# Minibinder variants against Arabidopsis replication protein A 14 kDa subunit A

This site on replication protein A 14 kDa subunit A from Arabidopsis thaliana posed a mixed chemical problem: a binder had to cover a stretch of aromatic and leucine side chains while accommodating the charged groups among them. The starting design was a helical minibinder of 80 residues. All structures and binding effects here were computed, not measured.

Target sequence: MDTSSPSAFVNGALLRRFIGQKVRTVIQVTGSEIGSVVGKSTDDLQIVVRGSSPPSPLTTYLEVIGIAESDNAIRAETWTNFGNTFDTQNYNELCKLANGEFKHLFI

Starting binder: SALRERYEATYLILKSSFENLIRFLREHPEEVLEARRIADALSFYLKQLGFDEEDPELRELAERAEALIARVEREHAASQ

Folding the sequences together gives this model.
Amino acid sequence: MDTSSPSAFVNGALLRRFIGQKVRTVIQVTGSEIGSVVGKSTDDLQIVVRGSSPPSPLTTYLEVIGIAESDNAIRAETWTNFGNTFDTQNYNELCKLANGEFKHLFI
Amino acid sequence: SALRERYEATYLILKSSFENLIRFLREHPEEVLEARRIADALSFYLKQLGFDEEDPELRELAERAEALIARVEREHAASQ
């Protein structure tokens, strides 16, 4: 189901540009509930990720591919544990490049 | 590889992005400085997940991108 449109690399500040579109992001998990995972984006904004069947157990960092529902919410399609360490500064740089002049290369 | 199965979506975007970068730089060698920044960012993401050690195909693709960038950089230096 994810072959029809590419997911954009985003962090918290970029999410509002992609409402209704498929995004890819990494969050630091801060909490989980039935039906949702709450975390912090790599640029330190709160993100709520909704959907069934997140990995169990969750690692601290989680890649989420899904549909942006708002400036702080994603409906998950794919959840991937990224382990307990992650270089958030380099991810923010990747997001900046992927959404700049040469964004067409990241498809 | 086991990493490819575990991180399939990430593998696919890294592969396509490196392929796109190589094609782009061949057509637009004047953009080599930006290509360098993009390759470094993609390589960070690739290395974060261990693909450089555990997936020879993706490692070789990243190395091809690096080799092309380095060649273009040398050609620009020689023309000055």
């Amino acid at each position: 189901m994810d072959t029809s449109s590419p997911s954009a690399f985003v962090n918290g500040a970029l999410l509002r540009r992609f409402i209704g579109q498929k995004v890819r992001t990494v969050i630091q998990v801060t909490g989980s509930e039935i039906g949702s995972v709450v975390g912090k984006s790599t640029d330190d904004l709160q993100i709520v990720v909704r959907g069934s069947s997140p990995p169990s157990p969750l690692t601290t960092y989680l890649e989420v591919i899904g549909i942006a529902e708002s400036d702080n919410a994603i409906r998950a399609e794919t959840w991937t544990n990224f382990g307990n360490t992650f270089d958030t500064q380099n991810y923010n740089e990747l997001c900046k490049l992927a959404n700049g002049e040469f964004k067409h290369l990241f498809i | 590889s086991a990493l490819r199965e575990r991180y399939e979506a990430t593998y696919l975007i890294l592969k396509s992005s490196f392929e796109n970068l190589i094609r782009f730089l061949r057509e637009h060698p004047e953009e080599v400085l930006e290509a360098r920044r993009i390759a470094d960012a993609l390589s960070f993401y690739l290395k974060q997940l261990g693909f450089d050690e555990e997936d020879p195909e993706l490692r070789e693709l990243a190395e091809r991108a690096e080799a092309l960038i380095a060649r273009v950089e040398r050609e620009h230096a020689a023309s000055q």

Each round applied one or more swaps to the reference, meaning the best design up to that point. Swaps always name binder residues.

1. A9D put a carboxylate on helix 2, where the alanine's backbone had hydrogen-bonded to target R24. The swap was predicted to be harmless but no help, so the starting design remained the reference. D9 lay against target I65 without forming a salt bridge, which may explain why the charge added nothing.

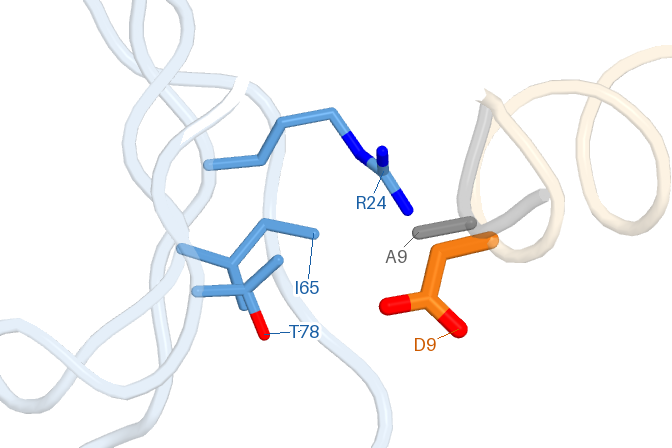
A9D, with the old side chain gray, the new one orange, and target R24, I65 and T78 blue. In every panel, a dashed line is a polar contact in that particular model; some don't hold up in repeat predictions, and the text doesn't count them.

2. E31Y replaced a loop glutamate that rested on target F102. The modelled interface improved, and this variant became the reference. Y31 touched the same phenylalanine, and an aromatic ring probably suited that nonpolar neighbour better than a carboxylate did.

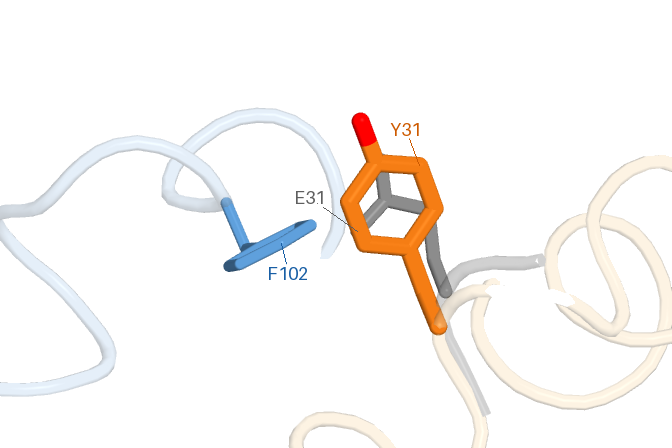
E31Y beside target F102.

3. A9D was tried on the new reference, in which A9 only grazed target R24 and I65. Predicted binding was essentially unchanged, and the swap was set aside. D9 met target I65 and hydrogen-bonded through its backbone to target R24, but its charge again went unpaired.

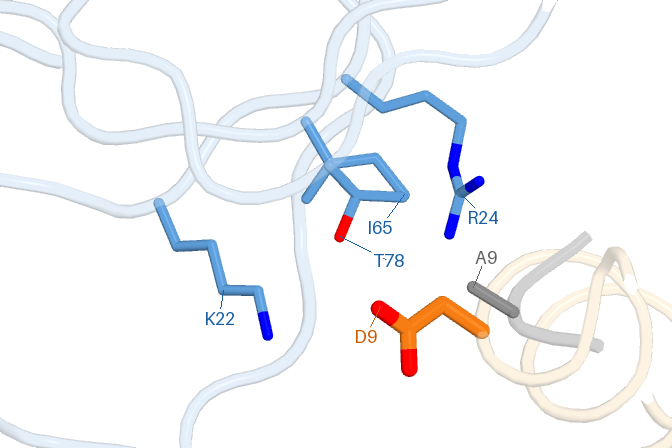
A9D with target K22, R24, I65 and T78.

4. I13Q, D40R and K47R came together. I13 on helix 2 had contacted target F9 and I107, while the two helix 3 residues had no lasting partners on the target. The variant matched the reference in silico and was not kept. Q13 sat against target P6 and F9 and hydrogen-bonded to target S7 and R24, perhaps offsetting the lost hydrophobic contact. Neither new arginine engaged the target steadily.

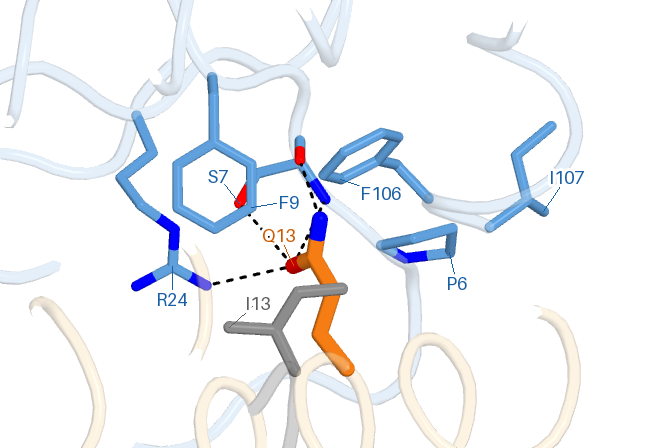
I13Q among target P6, S7, F9, R24, F106 and I107.

5. S17A removed the hydroxyl from a helix 2 serine lying against target F106. This was predicted to impair binding, so serine stayed. A17 only brushed target L105 and F106, and binder I13 and N20 both lost contact with target I107. The serine may have helped seat the helix against the target's C-terminus.

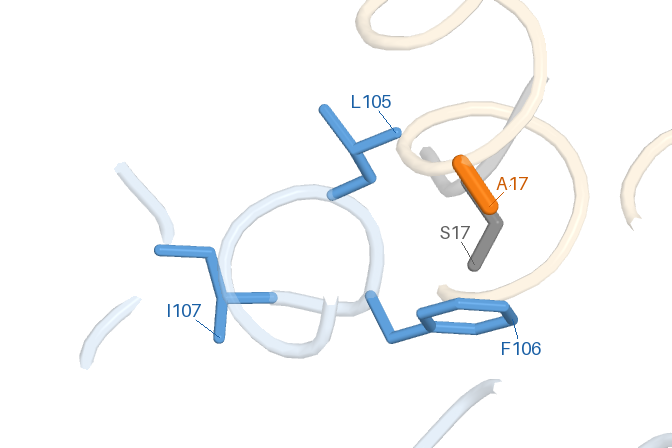
S17A near target L105, F106 and I107.

6. N20F, R37Y and F44Q altered both interface helices. N20 had hydrogen-bonded to the target backbone at L105 and I107. R37 had formed a salt bridge with target E93 and leaned on target L97, and F44 had nestled among target F86, D87, N90 and Y91. The modelled interface deteriorated severely, and the swaps were dropped. No reliable binding arrangement emerged, so the damage could not be traced to any one swap.

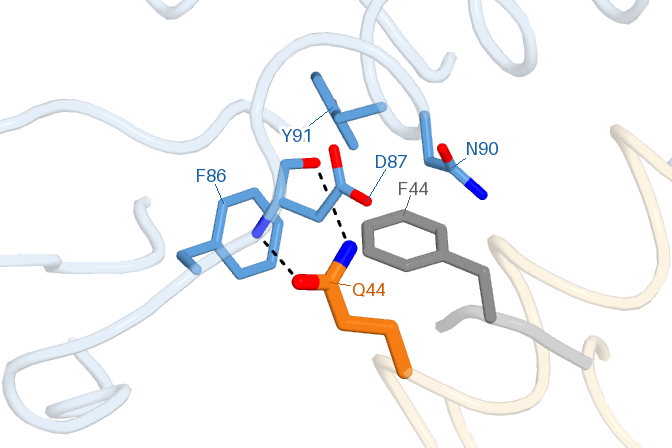
F44Q with target F86, D87, N90 and Y91.

7. T10N changed a helix 2 threonine that hydrogen-bonded to target R24 and E63, and F44Y added a hydroxyl to the ring beside target F86, D87, N90 and Y91. The pair underperformed in silico and was discarded. N10 kept only the bond to target E63. Y44 gained a hydrogen bond to target D87 but lost target F86 and Y91. Either the missing bond at position 10 or the reduced aromatic packing could have been responsible.

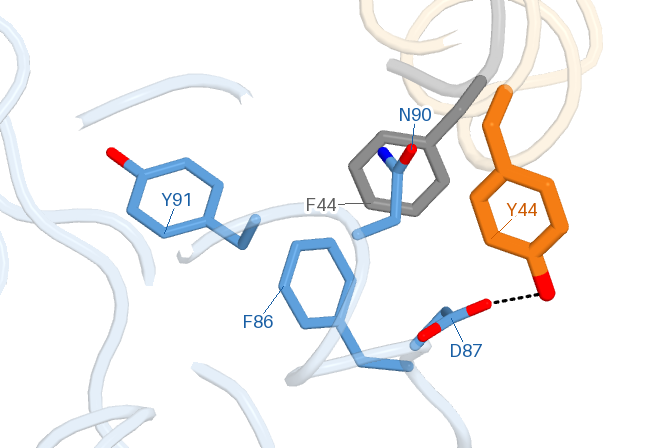
F44Y with target F86, D87, N90 and Y91.

8. N20L, F24D and R37Y replaced the asparagine bonded to the target's C-terminal backbone, a helix 2 ring covering target F102 and L105, and the arginine paired with target E93. The combination was predicted to be very harmful, and the reference stood. The binder could not be placed with confidence. Lost polar bonds and a charge facing a hydrophobic patch were both plausible causes.

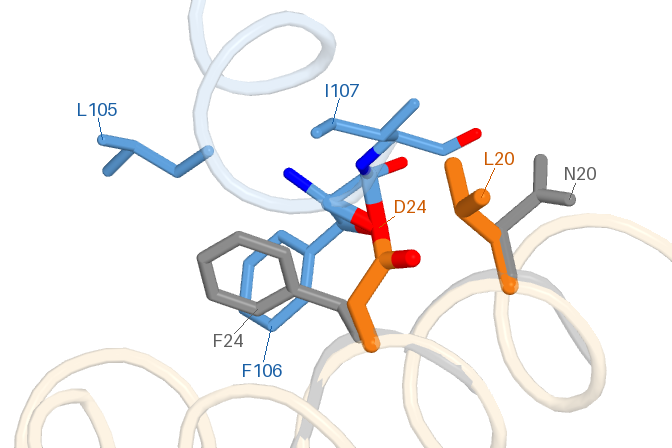
F24D and N20L near target L105, F106 and I107, with the old binder laid onto the new pose.

9. A9D was combined with L49T and E53R. A9 had lightly touched target R24 and I65, L49 on helix 3 had rested on target F82, and loop residue E53 had no steady target contact. Together the swaps were predicted to improve binding, and all three entered the reference. D9 now formed salt bridges with target K22 and R24, and binder Y45 gained a hydrogen bond to that arginine. T49 only skimmed target F82, while R53 stayed unengaged. The salt bridges may have contributed, but A9D alone had been neutral, so the gain apparently needed at least one of the other swaps.

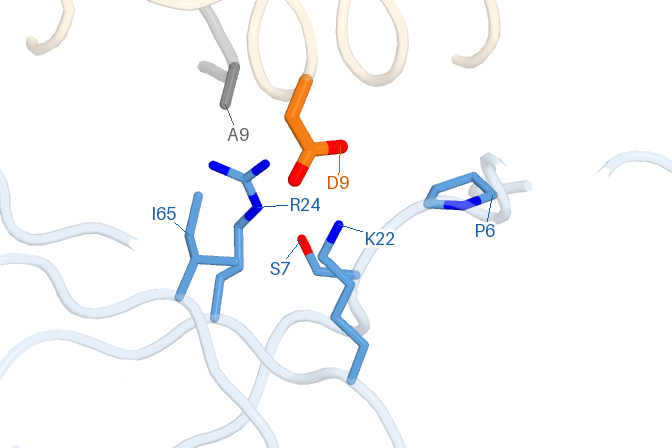
A9D with target P6, S7, K22, R24 and I65.

10. E8P on helix 2 and I69V on helix 4 changed residues with no persistent target contact. The modelled interface improved slightly, and both were carried forward. Neither new residue engaged the target, although binder Y7 picked up target T78. Proline might have steadied the start of its helix, but the contacts offered no firm explanation.

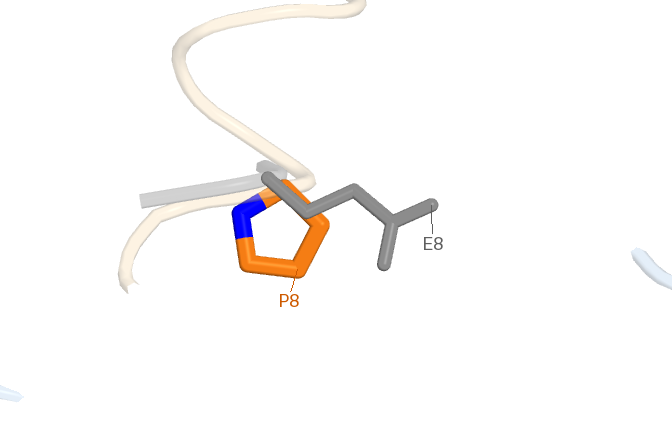
E8P, with no target residue close enough to be drawn.

11. A41I, F44E and Q48E ran along helix 3. A41 had touched target L94, F44 had occupied the patch around target F86 and Y91, and Q48 had lain against target F82 and F86, bonding to the former's backbone. The set was predicted to be harmful and was not adopted. I41 reached more of the target helix, and E48 bonded to the backbone of target D87 instead. E44 lost the aromatic contacts and brought its charge near that same aspartate, a likely but unisolated cause.

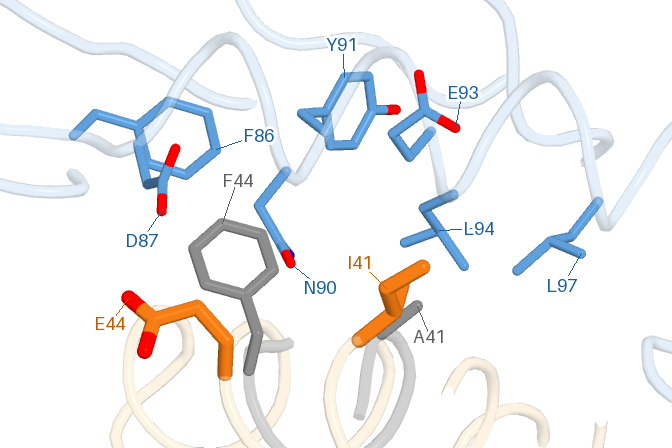
A41I and F44E with target F86, D87, N90, Y91, E93, L94 and L97.

12. Q48Y exchanged the glutamine beside target F82 and F86 for an aromatic residue. The modelled interface held level, leaving the reference in place. Y48 contacted both rings but gave up the hydrogen bond to the backbone of target F82, suggesting a roughly even trade.

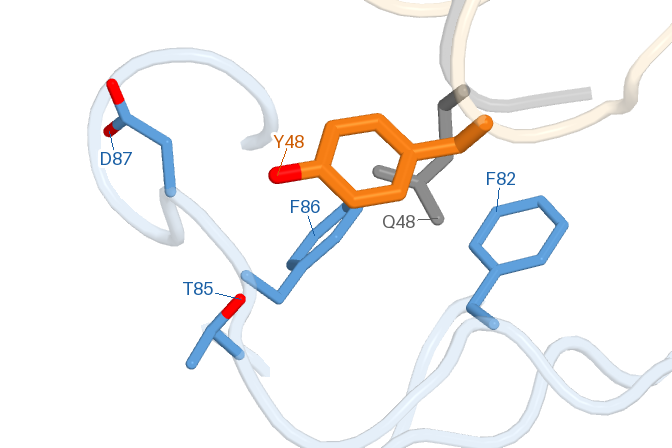
Q48Y with target F82, T85, F86 and D87.

13. L21W, Y31F and T49D were made together. L21 on helix 2 had marginal contact with target L105, as T49 did with target F82, while Y31 lay on target F102. In silico the variant underperformed, and it was dropped. W21 reached target F102 and L105, and F31 stayed on target F102, but binder I38 lost that ring and D49 had no steady target partner. Crowding by tryptophan or a carboxylate near target F82 may have been to blame.

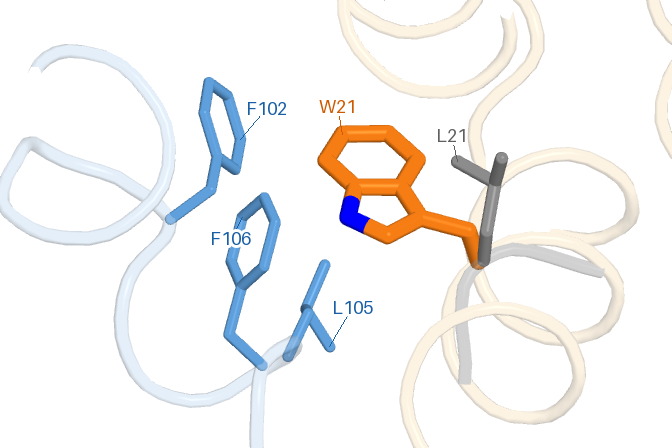
L21W near target F102, L105 and F106.

14. I13L, D40N and A41L replaced an isoleucine touching target F9 and F106, an aspartate without a steady target partner, and the alanine on target L94. They were predicted to be harmless, with no gain, and were not retained. L13 met target F9 and R24, and N40 remained unengaged. L41 spread across target N90, E93, L94 and L97, while binder I38 lost the last of these, so packing may simply have been redistributed.

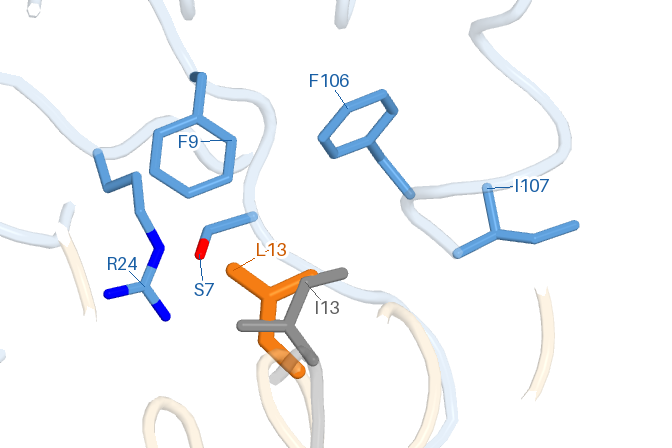
I13L among target S7, F9, R24, F106 and I107.

The best design was the reference from round 10, carrying E8P, A9D, E31Y, L49T, E53R and I69V. It far outperformed the starting design in silico, and its interface was modelled with confidence.

Final binder: SALRERYPDTYLILKSSFENLIRFLREHPEYVLEARRIADALSFYLKQTGFDREDPELRELAERAEALVARVEREHAASQ

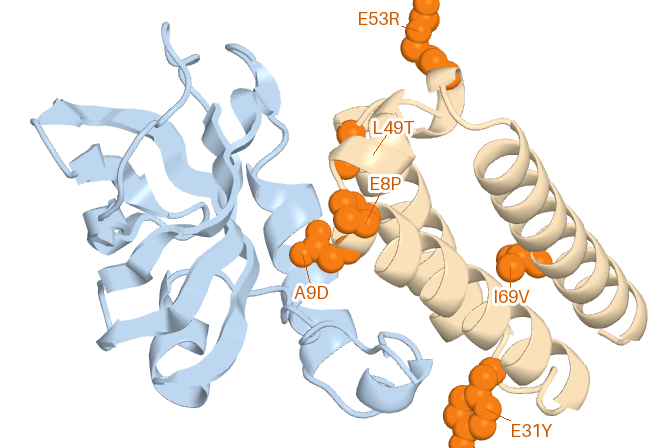
The final complex, with the target pale blue, the binder pale orange, and side chains that differ from the start as orange spheres.

Overall, the predictions favored a hydrophobic binder face with well-placed polar groups. Aromatic F24 and Y31 covered target F102, with E31Y the only swap shown to help on its own. Binder I38, A41 and L42 met target L94, L97 and F106, F44 lay against target F86 and Y91, and Y45 reached target F9 and F82. Around this core, the favored design had T10 bonding to target R24, S16 and N20 bonding to the target's C-terminal backbone, and R37 pairing with target E93. An acid at binder position 9 could pair with target K22 and R24, though it brought no predicted gain alone.

Binder positions 13, 41 and 48 tolerated some variety: glutamine or leucine at 13, leucine at 41 and tyrosine at 48. The predictions argued against alanine at 17 and, on the evidence of combined swaps only, against more polar replacements for F24 or F44, hydrophobic replacements for N20, tyrosine at 37, and the combinations containing T10N or L21W and T49D.